# Tuning an antibody Fv against a bacterial HPt domain-containing protein

The target, a bacterial HPt domain-containing protein: MTIKECYEAMGADYQNVLNRFPNEAFIKKFVLKFLDDNSYANLKEAIAAGNVEEAFRAAHTLKGVCLNLGFDNLYKASSAITEIFRAGELAGAEEAFEEVEKQYNITVNAIKAM

The starting antibody Fv: VH: QVQLQESGPGLVKPSETLSLTCTVSGFSMDRYSVHWVRQAPGKGLEWLGVILYSGNTHYNTPFTSRLTISVDTSKNQFSLKLSSVTAADTAVYYCARAYFGPFDHWGQGTLVTVSS VL: EIVLTQSPDFQSVTPKEKVTITCRASQSIGKQLHWYQQKPDQSPKLLIKHASTLESGIPSRFSGSGSGTDFTLTINSLEAEDAATYYCQQNYKQPFTFGQGTKLEIK

A model of the two together, with the target as the first chain:
Amino acid sequence: MTIKECYEAMGADYQNVLNRFPNEAFIKKFVLKFLDDNSYANLKEAIAAGNVEEAFRAAHTLKGVCLNLGFDNLYKASSAITEIFRAGELAGAEEAFEEVEKQYNITVNAIKAM
Amino acid sequence: QVQLQESGPGLVKPSETLSLTCTVSGFSMDRYSVHWVRQAPGKGLEWLGVILYSGNTHYNTPFTSRLTISVDTSKNQFSLKLSSVTAADTAVYYCARAYFGPFDHWGQGTLVTVSS
Amino acid sequence: EIVLTQSPDFQSVTPKEKVTITCRASQSIGKQLHWYQQKPDQSPKLLIKHASTLESGIPSRFSGSGSGTDFTLTINSLEAEDAATYYCQQNYKQPFTFGQGTKLEIK
Repeated sequence: MTIKECYEAMGADYQNVLNRFPNEAFIKKFVLKFLDDNSYANLKEAIAAGNVEEAFRAAHTLKGVCLNLGFDNLYKASSAITEIFRAGELAGAEEAFEEVEKQYNITVNAIKAM
Repeated sequence: QVQLQESGPGLVKPSETLSLTCTVSGFSMDRYSVHWVRQAPGKGLEWLGVILYSGNTHYNTPFTSRLTISVDTSKNQFSLKLSSVTAADTAVYYCARAYFGPFDHWGQGTLVTVSS
Repeated sequence: EIVLTQSPDFQSVTPKEKVTITCRASQSIGKQLHWYQQKPDQSPKLLIKHASTLESGIPSRFSGSGSGTDFTLTINSLEAEDAATYYCQQNYKQPFTFGQGTKLEIK
């Protein structure tokens, strides 16, 4: 699967990503490095531990990484849960986290299929 | 049915290690954390620490050198060990679970007395 | 560490009256404040989660409000079985902490 097909499989716009990086080889390198990112694992652990401050930090980091890489759907999911934690309310946070899990798995599976 | 149950010796000698077990059932252990909380007689509640199903732990600052919390996933058991105990460690010890914040289920508690 | 200060420490109340207990956090904790009831020789029981959400199975006479630093637990019509010690607890930042407790007794 090409880098373009990878972005399409995760529901993202590859052309917008091309405008940010020098070339496809550069994009592919950073996309593959996302498999080593700990932000999602840290978010999952913070939620399980009930540590909202750490959950906010992890979600905010994941959002930033997704913005930089153009992972539009995971960016939207991580942004939504970041705002819930920022407000200090957990109403809807469980549903928001289910969406983060869904989009994370879609994103990682697309990357691994390259 | 969610259950947590503490067990262990009720009497521990000073300078020795307090050792307790929390046996759990009725919930998804990969999403919930297990916390230890204690209550000295006539006093309030004190959070000791947390363990995730992965085995990762976080301890309250005064206990970082003396406290070990562990999990045996094959037995659905969580363990607490507190070394070098004194009379100040006499308390009822609870295990409780959490996901997204509150302790929604608690064990019955077990009294541990530190005395010669 | 986040200090939770409850008020009052103790209150003697008549059945059917409205009871208000406050919890003040030393810094903003959003709505990461929970209320527990503890009767003598029993484990704490969750009443209110996330400042205002009633836990399943808890009577509707219990309610919670607040955000940031100031929180309130209300019992709208006290019943004799509500005689207990009440604790607030935060999970915003580790170490997790409890208020010192509020003991309610029946007159």

Binder residues carry the label HC (heavy chain) or LC (light chain), and unlabelled residues belong to the target. Numbering is sequential along each chain.

The site spanned the helix bearing Glu45, Ile47, Ala48 and Ala49, the turn at Gly50 and Asn51, a loop from Gly88 to Ala91, and the helix bearing Glu94, Phe97 and Glu101. All structures and binding outcomes came from computation rather than experiment. Each variant was built on the baseline, the best design up to that point, and its swaps were discarded unless it became the new baseline.

## The heavy chain across the helices

The first variant combined HC p.Arg31Pro, p.Ser33Arg and p.Phe100Tyr. HC Arg31 had formed a salt bridge with Glu101, HC Ser33 had hydrogen-bonded to the Ala48 backbone, and HC Phe100 had nestled among Ile47, Phe85, Ala93, Glu94 and Phe97. The variant showed greatly reduced predicted binding. It could not be placed reliably on the target, and no single swap could be blamed.

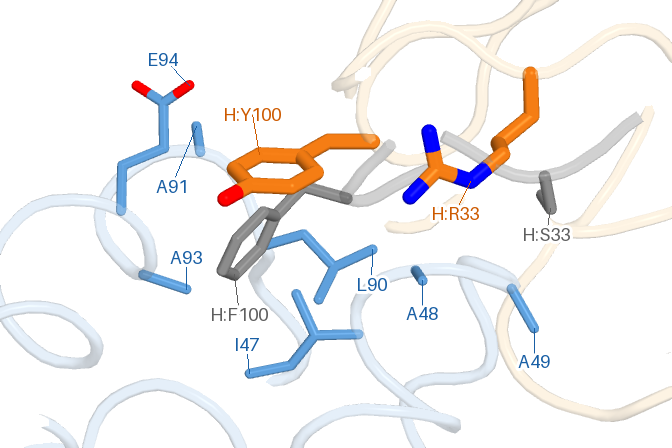
HC p.Phe100Tyr and p.Ser33Arg near Ile47, Ala48 and Glu94, with old side chains gray, new ones orange and target residues blue. The close-ups each come from a single predicted structure, whose polar contacts are dashed; the text goes by what most predictions agree on, which may be fewer bonds.

HC p.Tyr99Thr replaced a ring that lay against Ile47 and Glu94. It seemed that this swap left predicted affinity lower. No dependable binding geometry emerged, perhaps because threonine was too short to reach those residues.

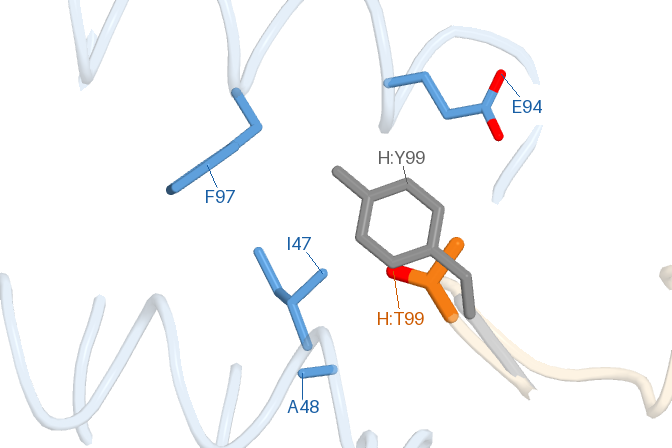
HC p.Tyr99Thr with Ile47, Ala48, Glu94 and Phe97.

## The Gly88 loop and the surface around Glu45

LC p.Gly30Ser altered a residue that only grazed Gly88. The computed effect on binding was positive, and this variant became the baseline. Serine merely brushed Ala87 and Gly88, so contacts hardly explained the gain. Replacing a flexible glycine may have steadied the binder's loop.

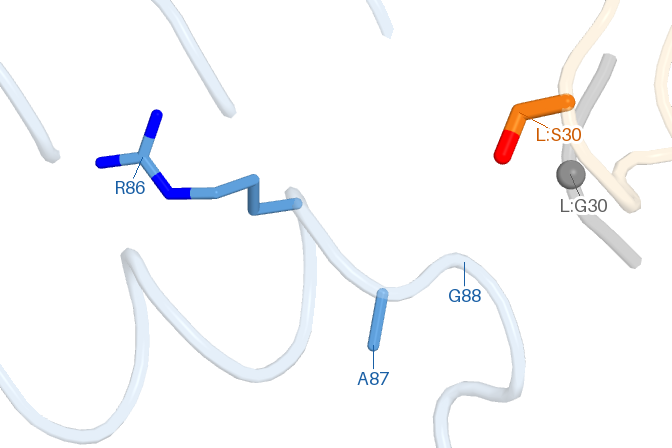
LC p.Gly30Ser beside Arg86, Ala87 and Gly88.

HC p.Leu52Phe came with LC p.Ser30Gly, p.Gln32Asn and p.Tyr92Asp. HC Leu52 had covered Glu45, Ala48 and Ala49. LC Ser30 had skimmed the Gly88 loop, while LC Gln32 and LC Tyr92 had hydrogen-bonded to the backbones of Gly88 and Glu53, respectively. With these swaps, the modelled binder appeared to fall far below the baseline. Its placement was uncertain, but an aspartate near Glu53 could have caused repulsion.

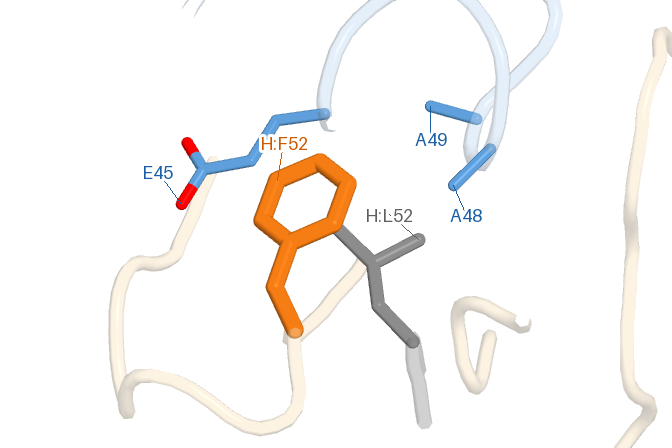
HC p.Leu52Phe with Glu45, Ala48 and Ala49.

Next came HC p.Val34Ile, HC p.Tyr99Arg and LC p.Gln94Leu. The valine had made no lasting contact, the tyrosine had rested on Ile47 and Glu94, and the glutamine had grazed Ala49 and Asn51. The swaps were predicted to make the binder neither tighter nor looser. Arginine formed a salt bridge with Glu94 and leucine settled against Asn51, possibly offsetting the lost ring.

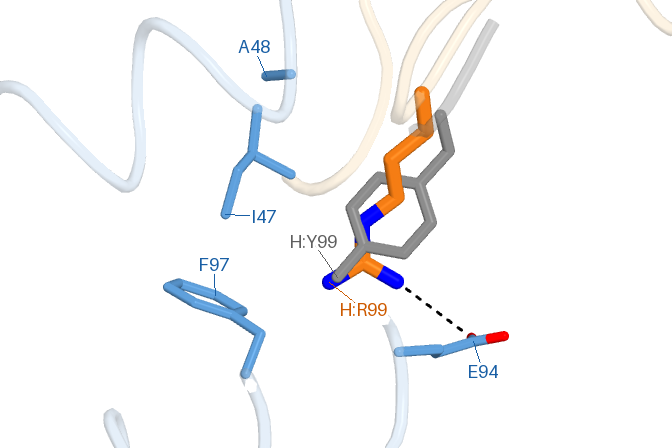
HC p.Tyr99Arg with Ile47, Glu94 and Phe97.

HC p.Ser54Arg was joined by LC p.Asn91Asp and p.Gln94Phe. HC Ser54 had just reached Glu45, LC Asn91 had hydrogen-bonded to the Gly50 and Val52 backbones, and LC Gln94 had brushed Ala49 and Asn51. The variant showed reduced binding in the model. Arginine paired with Glu45 and phenylalanine met Asn51, but LC Asp91 lost both hydrogen bonds. Unlike asparagine, a charged aspartate side chain cannot donate to a backbone carbonyl, which may have outweighed the gains.

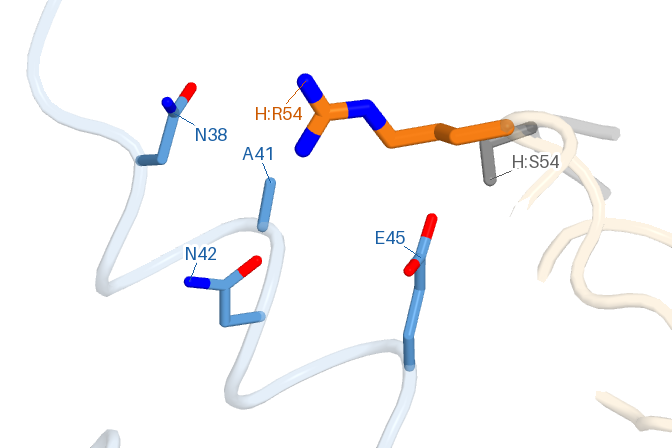
HC p.Ser54Arg near Ala41 and Glu45, with the old binder laid onto the new pose.

Another variant carried HC p.Leu52Thr, p.Ser54Lys and p.Asn56Tyr with LC p.Tyr92Leu. The three HC residues had surrounded Glu45, with HC Asn56 hydrogen-bonding to it, and LC Tyr92 had held the Glu53 backbone. These swaps seemed to leave computed affinity lower. Threonine gained a bond to Glu45 and lysine lay against it, while tyrosine met Ala49 and leucine met Val52. Losing the original bonds to Glu45 and Glu53 was a plausible cost.

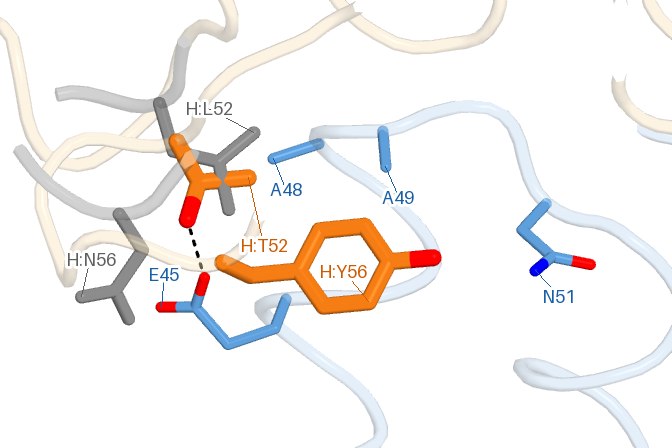
HC p.Leu52Thr and p.Asn56Tyr with Glu45, Ala48 and Ala49.

HC p.Tyr99Asn accompanied LC p.Lys31His and p.Gln32Trp. HC Tyr99 had touched Ile47 and Glu94, LC Lys31 had formed a salt bridge with Glu89, and LC Gln32 had contacted Val52, Gly88 and Leu90. The predicted effect on binding was negative. Histidine bonded to the Gly88 backbone and tryptophan reached Phe85, but these apparently did not repay the lost salt bridge and asparagine's faint contact with Glu94.

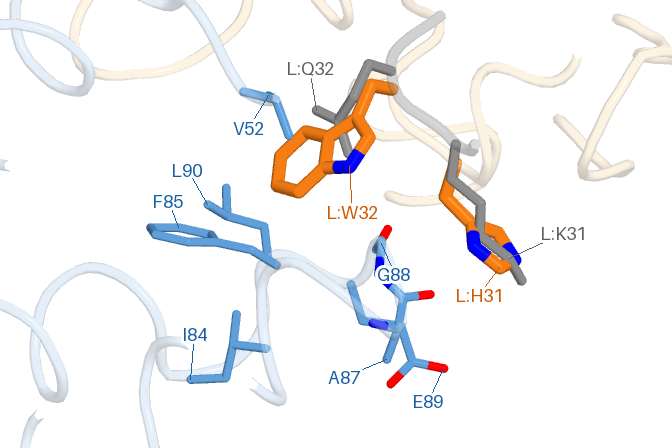
LC p.Gln32Trp and p.Lys31His with Val52, Phe85, Gly88 and Glu89.

HC p.Val34Leu and p.Tyr99Arg were combined with LC p.Ser30Gly and p.Gln94Leu. Of the old residues, only HC Tyr99 had made firm contact, with Ile47 and Glu94. In the model, this binder appeared to underperform the baseline by a wide margin. Arginine made no salt bridge this time, and the other new residues touched the target faintly or not at all. Only HC Leu34 and LC Gly30 distinguished this variant from the earlier neutral one, implicating either or both.

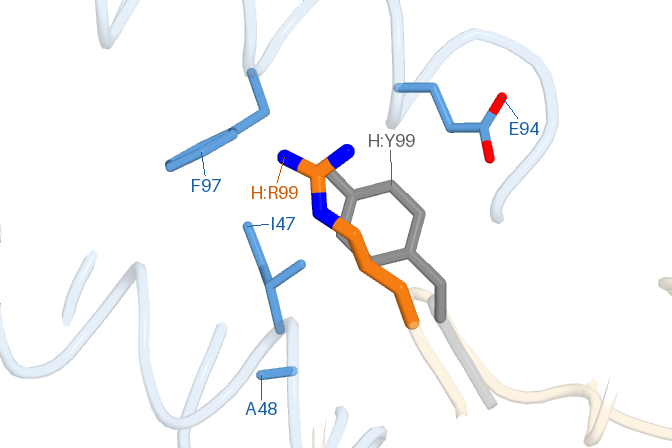
HC p.Tyr99Arg beside Ile47, Ala48, Glu94 and Phe97.

## The rim and the Ile47 pocket

HC p.Arg31Gly came with LC p.Ser30Asn and p.Lys93Val. The arginine had paired with Glu101, the serine had skimmed Ala87 and Gly88, and the lysine had grazed Asn51 and Glu53. The swaps were expected to make a far looser binder. No trustworthy pose emerged. Removing the Glu101 salt bridge may have contributed, as in the first variant.

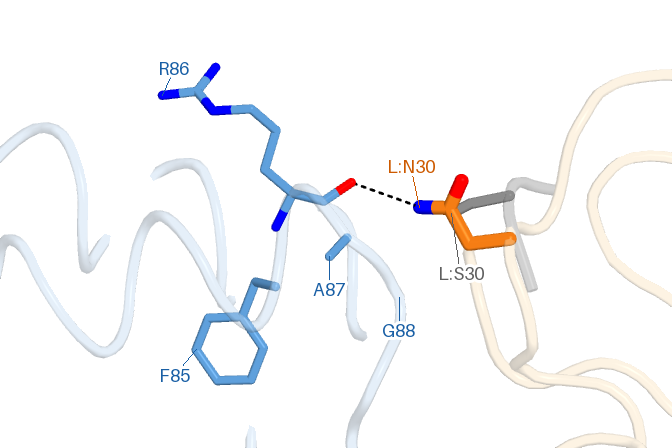
LC p.Ser30Asn with Phe85, Arg86, Ala87 and Gly88.

HC p.Ser54Asp and p.Phe100Tyr were tried with LC p.Tyr92Asn and p.Phe96Tyr. HC Ser54 had bordered Glu45, HC Phe100 had filled the pocket by Ile47, LC Tyr92 had held Glu53, and LC Phe96 had covered Ala49, Gly50 and Asn51. The variant showed sharply reduced predicted binding. Its contacts could not be trusted, though an acid beside Glu45 and a hydroxyl in a mostly nonpolar pocket were reasonable suspects.

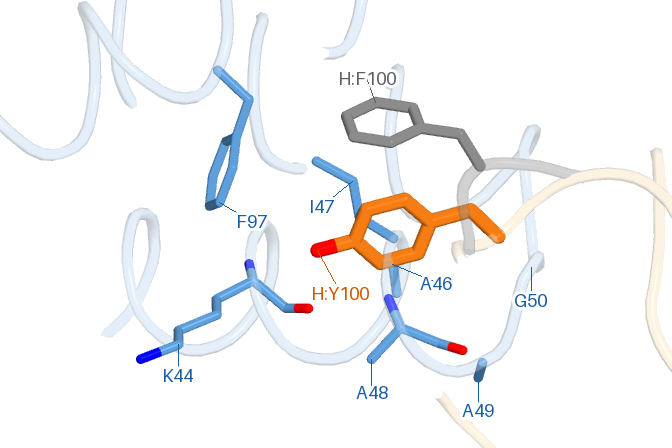
HC p.Phe100Tyr near Ile47 and Phe97, with the variant laid onto the earlier design's pose.

HC p.Leu52Val and p.Ser54Thr were combined with LC p.Gln32Asn and p.Tyr92Gln. The HC pair had flanked Glu45, while the LC pair had bonded to the Gly88 and Glu53 backbones. It seemed that the swaps left predicted affinity higher, and all four entered the baseline. Valine kept leucine's contacts, threonine hydrogen-bonded to Glu45, and both new LC residues rested on Val52. Neighbouring HC Tyr53 also settled onto Glu45 and Ala48, suggesting a closer fit along the helix, although no swap was isolated.

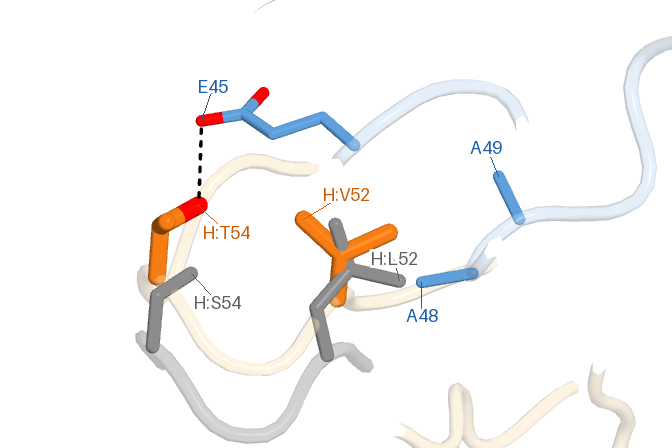
HC p.Leu52Val and p.Ser54Thr with Glu45, Ala48 and Ala49.

HC p.Val52Arg and p.Phe100Arg came with LC p.Ser30Leu and p.His50Ala. HC Val52 had covered Glu45, Ala48 and Ala49, HC Phe100 had occupied the pocket, and the LC pair had lined the Gly88 loop. The computed effect on binding was strongly negative. The arginines formed salt bridges with Glu45 and Glu94, leucine met Gly88, and alanine kept Leu90. However, HC Arg100 lost Leu90, Ala93 and Phe97, and HC Tyr53 lost its packing on the helix. Charge pairing was probably a poor substitute for that fit.

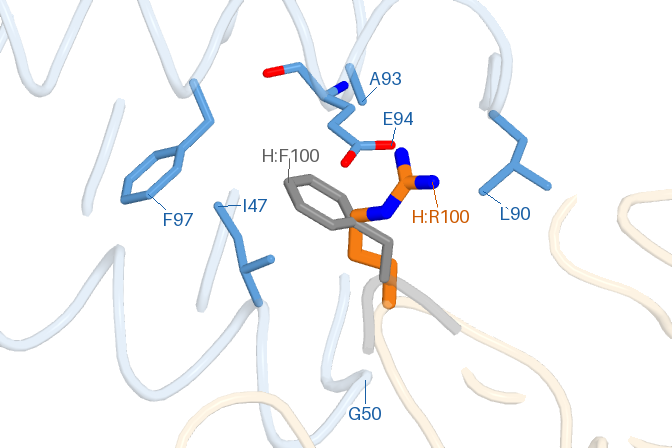
HC p.Phe100Arg among Ile47, Leu90, Ala93, Glu94 and Phe97.

HC p.Asp30Gln changed a residue in faint contact with Lys44. With it in place, the modelled binder appeared to roughly match the baseline. Glutamine found no steady partner, suggesting that this side chain mattered little.

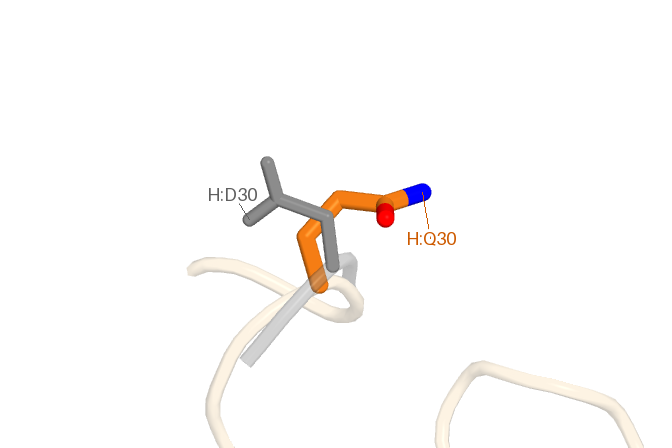
HC p.Asp30Gln, with no target residue close enough to be drawn.

## The turn from Ala49 to Asn51

HC p.His35Met and p.Phe103Leu accompanied LC p.Phe96Tyr. HC His35 had grazed Ala49, HC Phe103 had made no lasting contact, and LC Phe96 had lain over the turn. The swaps likely made a tighter binder, according to the prediction, and all three joined the baseline. Methionine still only grazed Ala49 and leucine stayed off the target, but LC Tyr96 hydrogen-bonded to the backbones of Ala49, Gly50 and Asn51. Its hydroxyl, able both to donate and to accept, may have outweighed the backbone bonds lost at Val52 and Glu53.

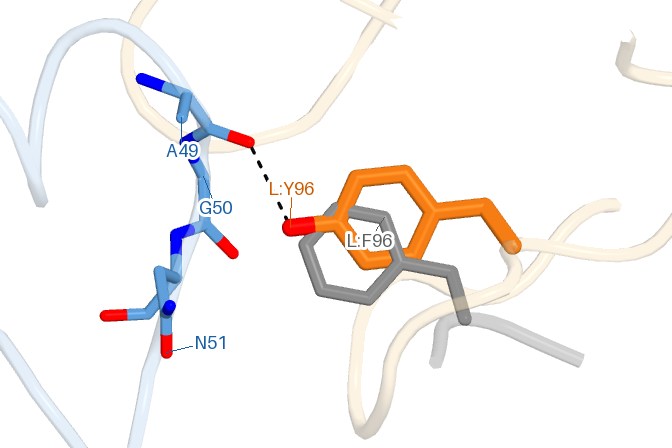
LC p.Phe96Tyr with Ala49, Gly50 and Asn51.

LC p.Tyr96Phe removed only the hydroxyl that had bonded to the turn. The variant showed greatly reduced computed binding. Phenylalanine still rested on Ala49 and Gly50 but could not make those bonds. This single swap pointed to the hydroxyl as a major contributor in this baseline, even though the same tyrosine had not rescued the earlier variant containing HC Asp54 and HC Tyr100.

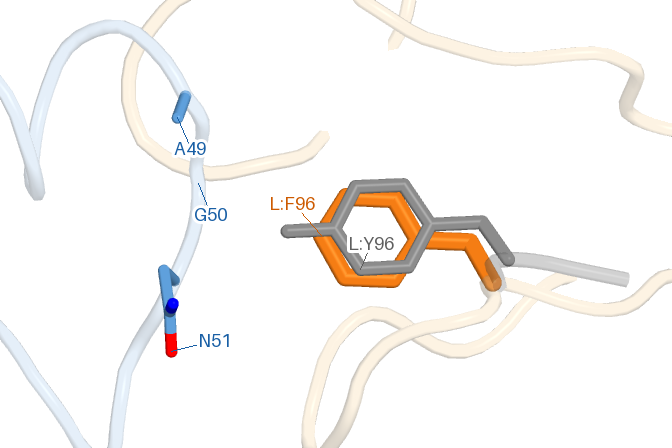
LC p.Tyr96Phe with Ala49, Gly50 and Asn51.

HC p.Ser33Ala, p.Met35Tyr and p.Thr54Tyr were combined with LC p.Asn32Thr. The serine, threonine and asparagine had hydrogen-bonded to Ala48, Glu45 and Gly88, respectively, and the methionine had brushed Ala49. The swaps seemed to leave predicted affinity lower. HC Tyr35 gained a bond to the Ala49 backbone, but the earlier bonds disappeared and HC Tyr54 found no steady contact, probably a net loss.

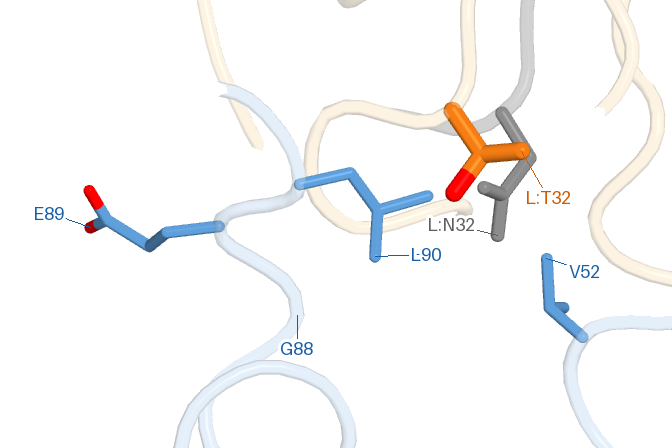
LC p.Asn32Thr with Val52, Gly88, Glu89 and Leu90.

## The whole interface

The best design overall: VH: QVQLQESGPGLVKPSETLSLTCTVSGFSMDRYSVMWVRQAPGKGLEWLGVIVYTGNTHYNTPFTSRLTISVDTSKNQFSLKLSSVTAADTAVYYCARAYFGPLDHWGQGTLVTVSS VL: EIVLTQSPDFQSVTPKEKVTITCRASQSISKNLHWYQQKPDQSPKLLIKHASTLESGIPSRFSGSGSGTDFTLTINSLEAEDAATYYCQQNQKQPYTFGQGTKLEIK

It carried HC p.His35Met, p.Leu52Val, p.Ser54Thr and p.Phe103Leu, together with LC p.Gly30Ser, p.Gln32Asn, p.Tyr92Gln and p.Phe96Tyr. It was predicted to bind far better than the starting Fv, with a confidently modelled interface.

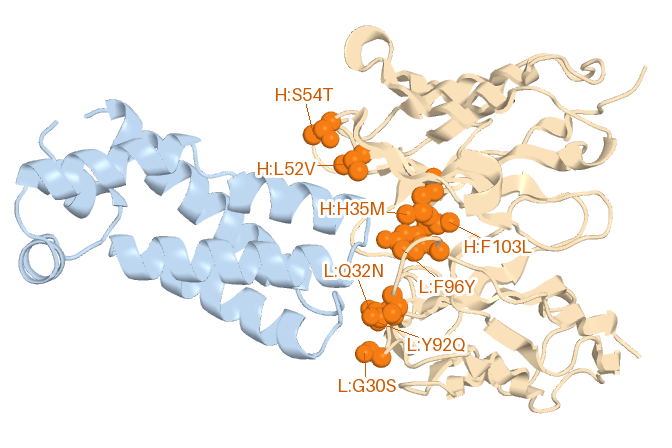
The whole final complex, with the target pale blue, the binder pale orange and side chains that differ from the start as orange spheres.

The predictions favored a binder that combined nonpolar packing with hydrogen bonds to the target's exposed backbone. Single swaps gave the clearest support: tyrosine over phenylalanine at LC 96 against the turn, tyrosine over threonine at HC 99 against Ile47, and serine over glycine at LC 30. Combined swaps suggested keeping phenylalanine at HC 100 in the Ile47 pocket, and surrounding Glu45 with compact HC Val52, HC Thr54 and HC Asn56. They also favored small hydrogen-bond donors at HC 33, LC 32 and LC 91, with positive side chains at HC 31 near Glu101 and LC 31 near Glu89.

The predictions disfavored variants that put tyrosine or arginine into the pocket, or aspartate beside Glu45, Glu53 or the Gly50 backbone, although none of those swaps was tried alone. New salt bridges brought no predicted gain when existing packing or hydrogen bonds were lost along the way.